# A minibinder against ribonuclease VapC

The target was ribonuclease VapC from Pseudomonadota.

Target sequence: MLRYMLDTNICIALLKGRAQKLQNRCNEEAAGLCISSITLYELQTGVEKSRMRVKSQALLHALLANLPVTGFDEAAAVHSGEIRGHLEKQGTPIGPCDTLIAGHARSTGLIIVTDNEKEFRRVDGLIVENWLRV

Starting binder sequence: DSAYHFNISRSSAARAIELLKKKAREKGFDVSAFDGYEDYTDDEVNQLLEALAVRFTMFGGDPKEVEEVIEEVAQ

Folding the sequences together gives this model.
């Protein structure tokens, strides 16, 4: 059963291979992990921009072998719009892709795993964990 | 910024890839992404080895096994 959605920055940390505590926690929780298709879009953008394309593409494919991609659907879009509207009204917006990922995690009842705790904690009804700082 | 940077001969890099794929398969890892590199440049083969090393450790492979493979191909 899925429990955790990793944000894009956490995935980038896994792709670098330097974060042993993150790797260990991901191994312990492996069956419950996923990423949003929005994160896949961001990671593929990084591959297309990379000077080390073979390495970057192979790493992304390897990550996806262990992390299911959850499709961004109508429910995710509604939650994301609600989040964006609320945060803009409060004068405290977060990044556009972070808004989509937050809405996706909230719409599916998943815990977001990120190192951008301050930004994601602005989102009502979202449980946030940081596996890089604990 | 990556954990692994290799600049070894193509033949050593290719041998290391195949040894590390064998170890990964023994652990049940899907390593099909690391096939079909015959037409890659020498630099691209080193890049692929670097990616495989990260893949191996990403979800439970022991970094010492990567070190052992690199030491073996240096003989």
């Amino acid at each position: 059963m899925l429990r955790y959605m990793l944000d894009t920055n956490i995935c980038i940390a896994l792709l670098k291979g330097r974060a042993q505590k993150l790797q260990n926690r991901c191994n312990e929780e492996a069956a419950g992990l996923c990423i949003s298709s929005i994160t896949l879009y961001e990671l593929q953008t990084g591959v297309e921009k990379s000077r080390m394309r073979v390495k970057s593409q192979a790493l992304l494919h390897a990550l996806l072998a262990n992390l299911p991609v959850t499709g961004f659907d109508e429910a995710a879009a509604v939650h994301s719009g609600e989040i964006r509207g609320h945060l803009e009204k409060q004068g405290t917006p977060i990044g556009p892709c972070d808004t989509l990922i937050a809405g996706h995690a909230r719409s599916t009842g998943l815990i977001i795993v990120t190192d951008n705790e301050k930004e994601f904690r602005r989102v009502d009804g979202l449980i946030v964990e940081n596996w890089l700082r604990v | 910024d990556s954990a692994y940077h290799f600049n070894i001969s193509r033949s050593s890099a290719a041998r290391a890839i195949e040894l590390l794929k064998k170890k990964a398969r023994e652990k049940g890892f899907d390593v099909s992404a690391f096939d079909g590199y015959e037409d890659y440049t020498d630099d691209e083969v080193n890049q692929l080895l670097e990616a495989l090393a990260v893949r191996f450790t990403m979800f439970g492979g022991d970094p010492k096994e990567v070190e052992e493979v690199i030491e073996e191909v240096a003989q």

All structures and outcomes described here were predicted by computation, and none was tested experimentally.

## The binder's second helix and neighboring loops

Step 1 made the change Glu44Leu in the binder's second helix, where the glutamate had rested against target Val54. The variant scored below the starting design, which remained the current lead. It could not be placed reliably on the target. Although leucine might seem a natural partner for valine, this position may be exposed enough to favor a charged carboxylate.

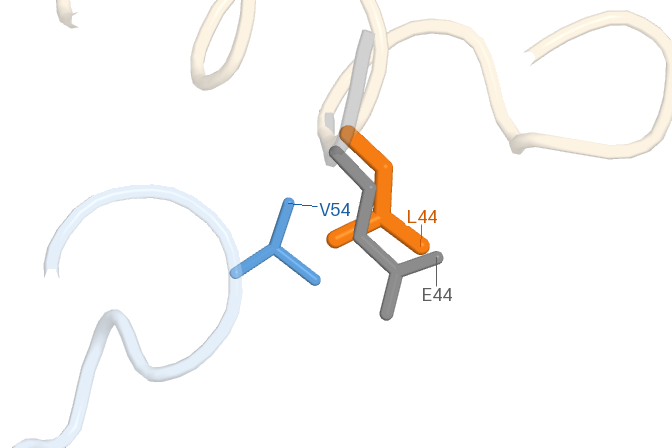
Glu44Leu beside target Val54, with the old side chain in gray, the new one in orange and the target in blue. In every panel, a dashed line is a polar contact in that particular model; a bond that most other predictions lack is treated as absent in the text.

Step 2 combined two loop changes, Ala3Ser and Phe34Tyr. Ala3 had formed a backbone-to-backbone hydrogen bond with target Lys16 and touched target Gly17, while Phe34 lay against target Ala58. The pair was predicted to be neutral and was not kept. Ser3 retained the backbone bond, added another hydrogen bond to the backbone of target Lys16 and contacted target Arg18, whereas Tyr34 only grazed target Ala58 and Ala62. A small gain may have offset a small loss.

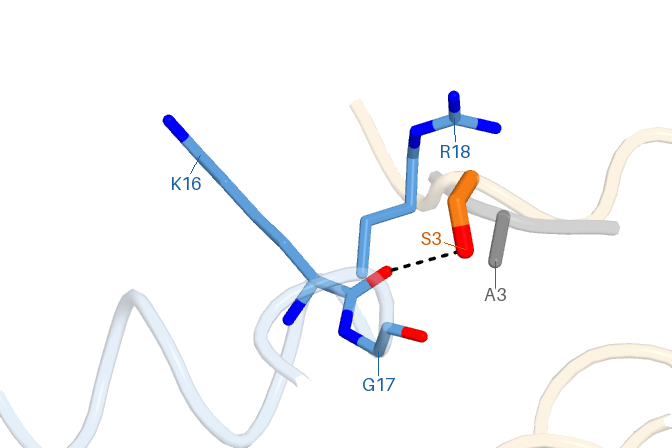
Ala3Ser with target Lys16, Gly17 and Arg18.

In step 3, Val54Glu replaced the binder's own Val54, a second-helix residue in contact with target Leu59. The variant scored about level with the current lead, which stayed in place. Glu54 formed a salt bridge with target Lys55 and new contacts appeared elsewhere, but binder Ala3 and Tyr4 lost their backbone hydrogen bonds to the target. The charge pair apparently came at the expense of the N-terminal loop's hold.

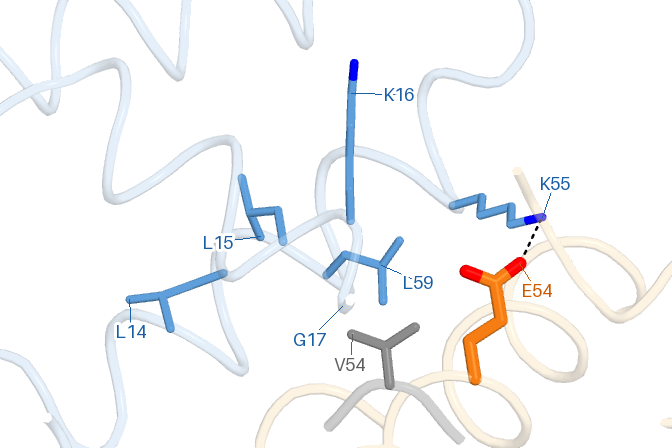
Binder Val54Glu among target Leu14 to Gly17, Lys55 and Leu59.

Step 4 paired Ser2Lys with Gln47Val. Ser2 had hydrogen-bonded to target Arg18 and Lys55. Gln47, in the second helix, had lain against target Met52, Val54 and Lys55 and bonded to the backbone of the latter two. This design was predicted to bind far worse, and no dependable binding arrangement emerged. Valine cannot reproduce glutamine's side-chain hydrogen bonds, and a lysine might be repelled by the nearby basic target residues, so either change could have been responsible.

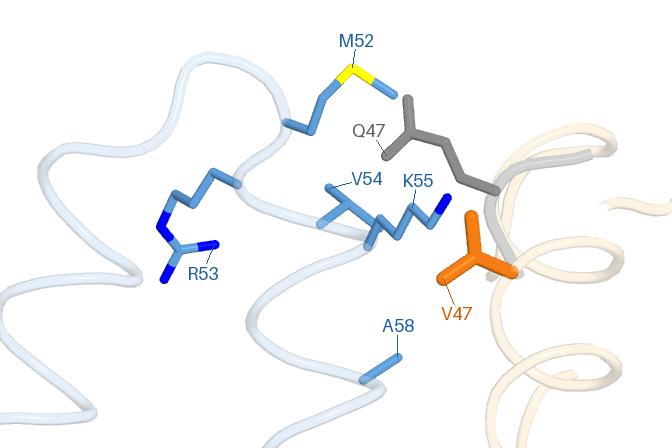
Gln47Val with target Met52, Arg53, Val54, Lys55 and Ala58.

Step 5 introduced Asp1Glu and Leu48Glu. The backbone of the terminal Asp1 had bonded to target Arg18, and the helical Leu48 had leaned on target Val54. Together the changes were predicted to be strongly deleterious, leaving the binder's position uncertain. Putting a charge against a hydrophobic valine seemed the likelier cause, though the two changes were not separated.

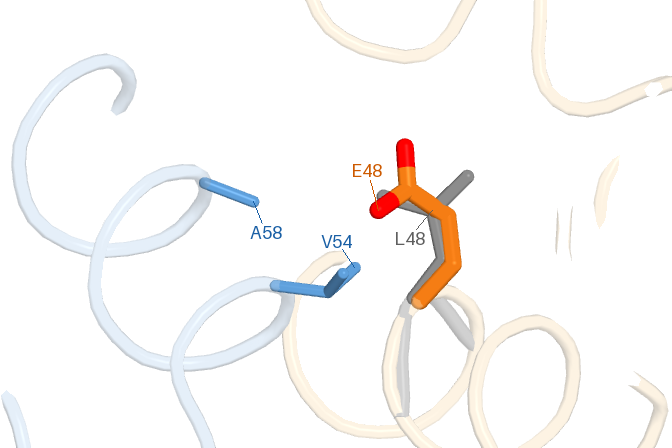
Leu48Glu, overlaid on the earlier design's pose, near target Val54 and Ala58.

Step 6 tried Glu44Tyr and Arg55Gln, at helix positions that had touched target Val54 and Ala62, respectively. The result was expected to be a weaker binder. Both new residues kept those partners, and binder Asp30 reached target Ala65, but binder Tyr40 lost target Val54 and binder Ala51 lost target Lys55. The added ring may have crowded Tyr40, although an effect of the glutamine could not be excluded.

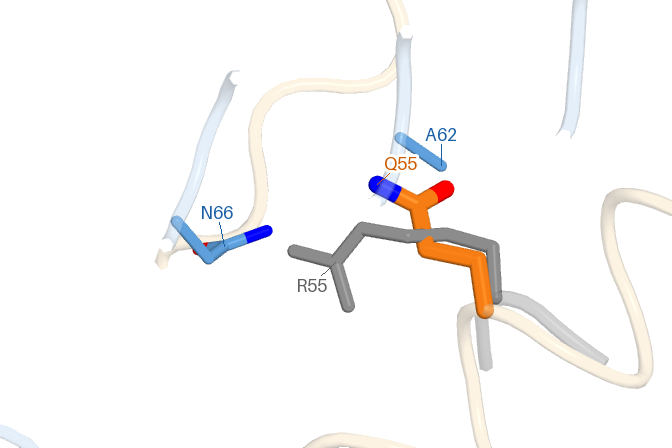
Arg55Gln with target Ala62 and Asn66.

Step 7 joined Gln47Met to Arg55Lys, altering the glutamine that bonded to the backbone of target Val54 and Lys55 and the arginine beside target Ala62. The variant scored far below the current lead and had no well-defined placement. Methionine approximates glutamine's size but lacks its amide. As in step 4, lost hydrogen bonds offered a plausible explanation, with the same caveat that a second change was present.

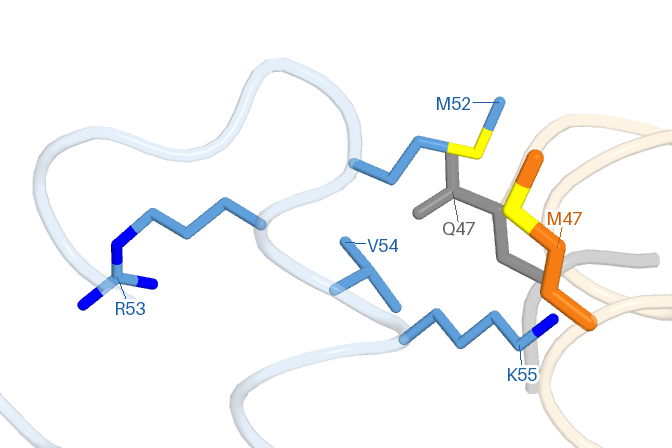
Gln47Met with target Met52, Arg53, Val54 and Lys55.

## Around target Leu59 to Asn66

Step 8, Phe59Tyr, added a hydroxyl to a second-helix ring that had nestled against target Cys26 and Asn66. The change was predicted to destabilize the complex. Tyr59 made only glancing contact with target Asn27, Ala62, Leu63 and Asn66, and binder Met58 left target Leu63 while gaining target Gln23. Binder Ala3 and Leu48 also lost packing. The site probably had little room for the polar hydroxyl, which shifted the helix.

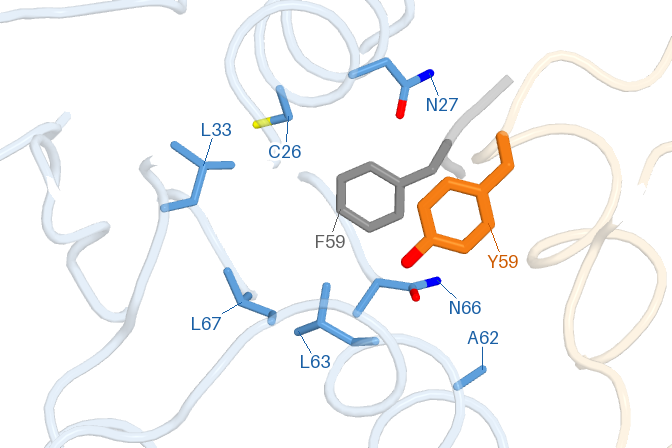
Phe59Tyr amid target residues including Cys26, Asn27, Leu63 and Asn66.

Step 9 returned to the binder valine facing target Leu59, with Val54Ile. This variant was predicted to bind better and became the current lead. Ile54 held on to target Leu59 and also reached target Lys16. Unlike the glutamate of step 3, isoleucine preserved the branched, nonpolar character of valine, and its extra carbon probably filled spare space.

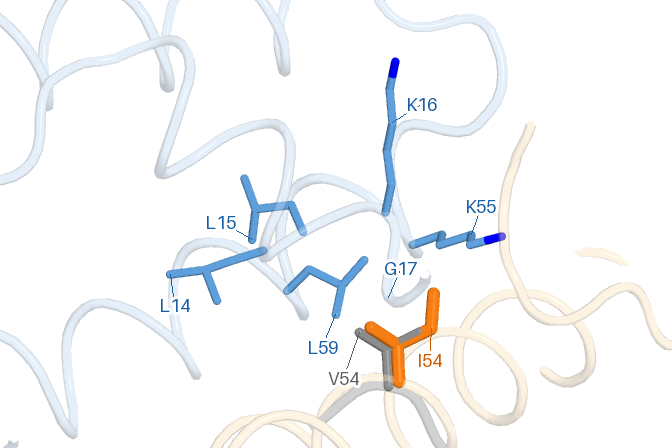
Binder Val54Ile among target Leu14 to Gly17, Lys55 and Leu59.

Step 10 made two loop changes, Asp30Asn and Asp39Gly. In the current lead, Asp30 touched target Ala65, while Asp39 had no persistent target partner. The pair was predicted to be beneficial and was carried forward with Ile54. Asn30 merely brushed target Ala65, binder Phe59 gained target Asn27, and binder Met58 lost target Leu15. These contacts did not explain the improvement, which might have reflected reduced negative charge or altered loop geometry.

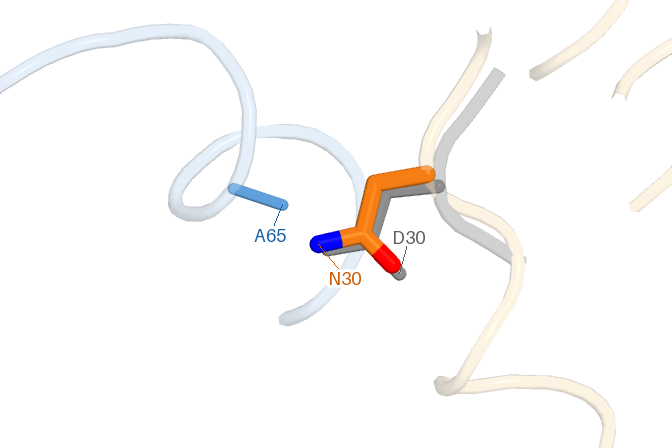
Asp30Asn beside target Ala65.

## The binder's loops and the patch around target Gly17

Step 11 combined Ala3Leu with His5Arg. Ala3 had bonded to the backbone of target Lys16 and sat against target Gly17, whereas His5 had no regular contact. The design scored below the current lead. Leu3 preserved both interactions and Arg5 reached target Met52, but binder Ile54 lost a contact it had by then made with target Gly17, and binder Met58 lost target Leu63. A bulkier loop may have nudged the helix away.

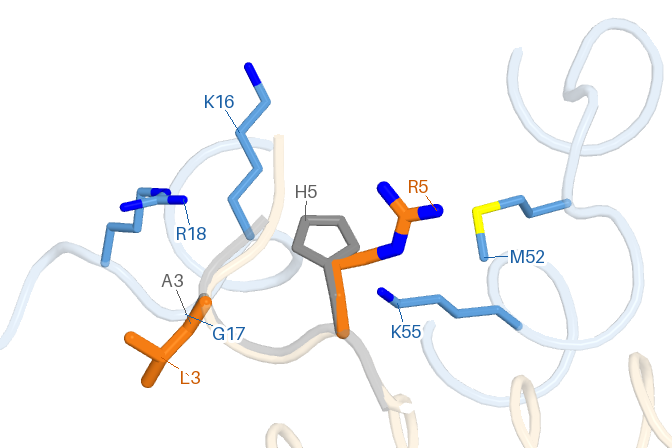
Ala3Leu and His5Arg with target Lys16, Gly17, Arg18, Met52 and Lys55.

In step 12, Ser32Thr altered a loop residue that made no lasting contact with the target. Predicted binding was essentially unchanged, and the current lead was retained. Thr32 found no partner either, so its added methyl group presumably lay outside the interface.

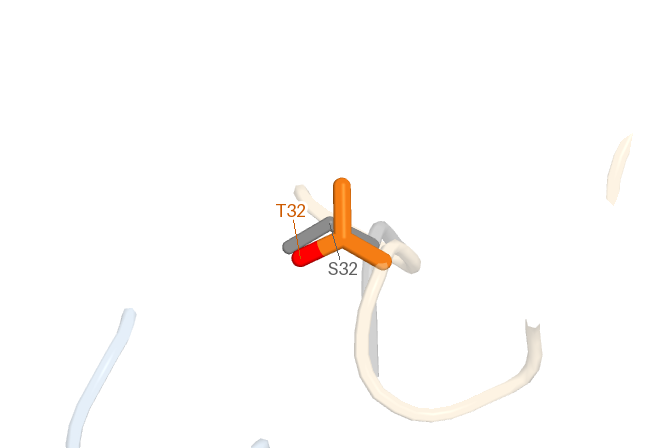
Ser32Thr, with no target residue near enough to be drawn.

Step 13 examined Ala3Leu alone, again replacing the alanine beside target Lys16 and Gly17. The variant was expected to be a much weaker binder. Leu3 kept the local interactions and binder Ser2 gained target Lys16, yet binder Ile54 parted from target Lys16 and Gly17, and binder Phe34 from target Ala62. Here the penalty could be assigned to leucine. Because binder positions 3 and 54 approached the same patch, enlarging the first probably displaced the second.

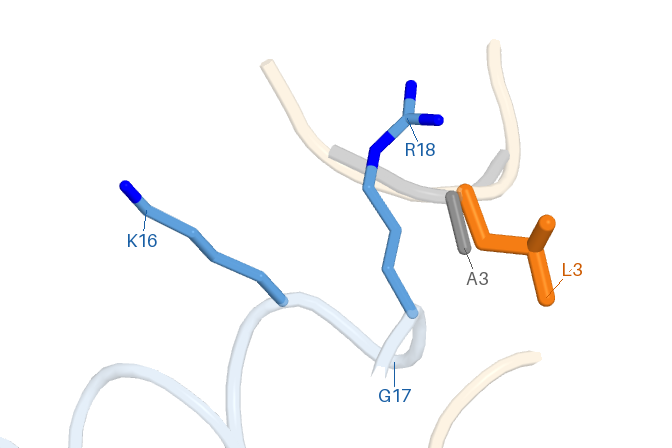
Ala3Leu with target Lys16, Gly17 and Arg18.

Step 14 brought together Glu44Arg and Ile54Leu. Glu44 had contacted target Val54, and Ile54 had fitted against target Lys16, Gly17 and Leu59. The combination was predicted to destabilize the complex severely, and no trustworthy contacts could be assigned. Arginine may have been repelled near target Arg53 and Lys55, or leucine's different branching may have suited the site poorly.

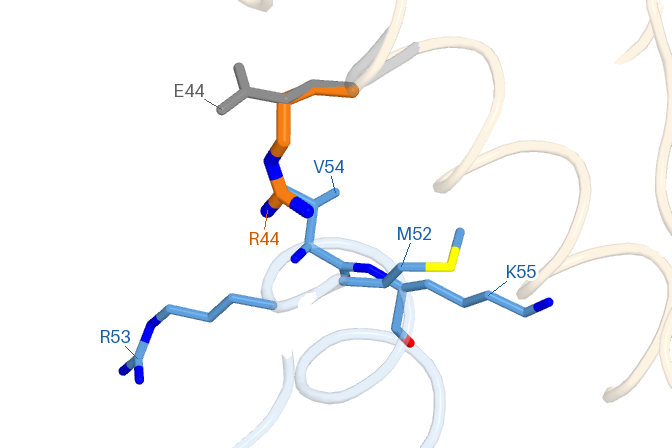
Glu44Arg, overlaid on the earlier design's pose, with target Met52, Arg53, Val54 and Lys55.

Step 15 coupled Ala3Leu, at the contact with target Lys16 and Gly17, to Ala53Ser, at a helix position with no consistent target partner. This design was predicted to bind worse. Leu3 additionally touched target Arg18, and Ser53 remained unengaged. Despite some gains elsewhere, binder Ile54, Met58 and Phe59 lost target Gly17, Leu63 and Asn27, respectively. Crowding by leucine again seemed likely, although the contacts did not clearly show why it cost less here and in step 11 than alone.

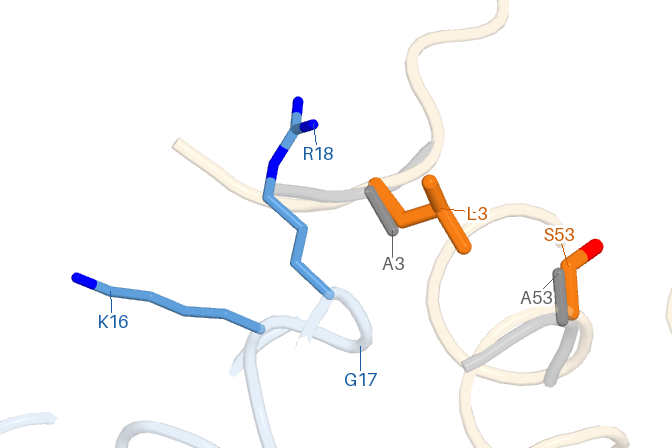
Ala3Leu and Ala53Ser with target Lys16, Gly17 and Arg18.

## Facing target Ala58 and Ala62

Step 16 introduced Thr41Ser and Arg55Ala. Thr41 lay in a loop without a stable target contact, while Arg55 touched target Ala62 and, in the current lead, hydrogen-bonded to target Asn66. The variant scored above the current lead and replaced it. Ser41 stayed unengaged, and Ala55 only skimmed target Leu59 and Ala62. Binder Phe59 exchanged target Cys26 and Asn27 for Ala62, binder Phe34 gained target Ala58, and binder Ser2 gained target Lys16.

Removing the long arginine may have let the aromatic rings settle against the target helix, though the serine could also have contributed. Binder Ile54 lost target Gly17 here too, so that loss alone was unlikely to explain the Leu3 results.

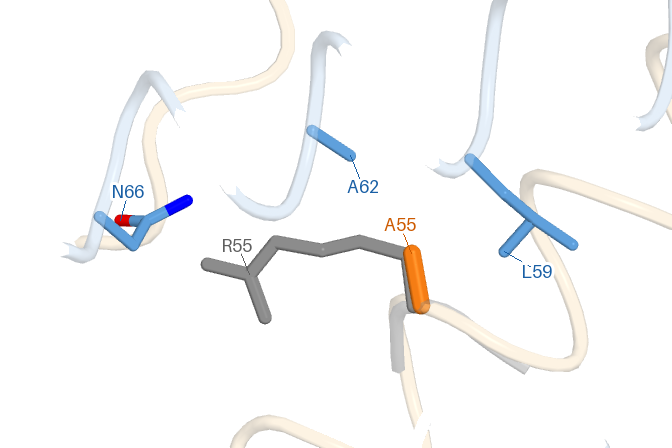
Arg55Ala with target Leu59, Ala62 and Asn66.

Step 17 made the changes Phe34Trp and Ala51Lys. Phe34 had covered target Ala58 and Ala62, and Ala51, in the second helix, had sat against target Lys55 and Leu59. The pair was predicted to be highly deleterious and was not kept. The binder had no reliable placement. A long cationic side chain probably fitted badly beside target Lys55, and the larger ring may also have clashed.

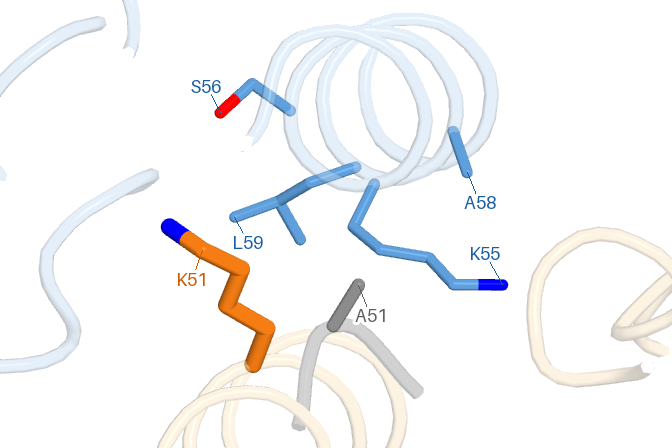
Ala51Lys with target Lys55, Ser56, Ala58 and Leu59.

## The interface as a whole

The best design came from step 16. It carried Asp30Asn, Asp39Gly, Thr41Ser, Val54Ile and Arg55Ala, scored far above the starting design, and had a confidently predicted interface.

Final binder sequence: DSAYHFNISRSSAARAIELLKKKAREKGFNVSAFDGYEGYSDDEVNQLLEALAIAFTMFGGDPKEVEEVIEEVAQ

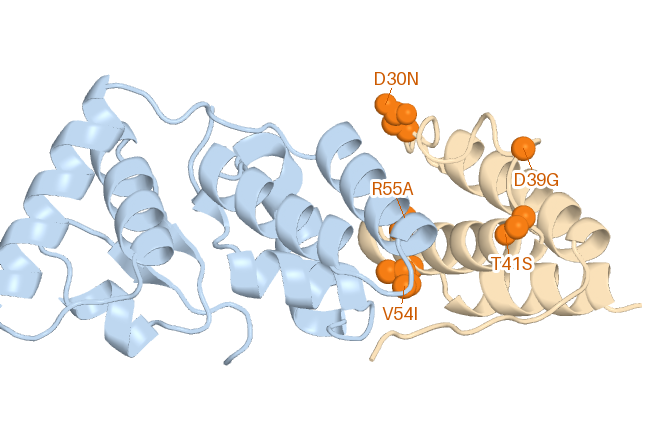
The final complex, with the target in pale blue, the binder in pale orange and side chains that differ from the start as orange spheres.

The predictions favored a binder helix with a closely fitted nonpolar face: Leu48 on target Val54, a small Ala51 against target Lys55 and Leu59, Ile54 between target Lys16 and Leu59, Met58 on target Leu14 and Leu63, and Phe59 on target Ala62 and Asn66. Of the retained changes, only Val54Ile was shown to help by itself. Polar groups complemented this face, with the amide of binder Gln47 bonding to the target backbone and binder Glu50 pairing with target Lys55. From the binder's loops, Ser2, a compact Ala3 and Tyr4 supplied backbone hydrogen bonds, while Phe34 covered target Ala58 and Ala62.

The predictions argued directly against leucine at binder positions 3 and 44 and tyrosine at 59. Less certainly, because the evidence came from paired changes, they disfavored losing the amide at 47, placing charge at 48 or 51, and adding positive charge at 2 or 44. Overall, they favored keeping the hydrogen bonds and using modestly sized nonpolar side chains that left neighboring contacts undisturbed.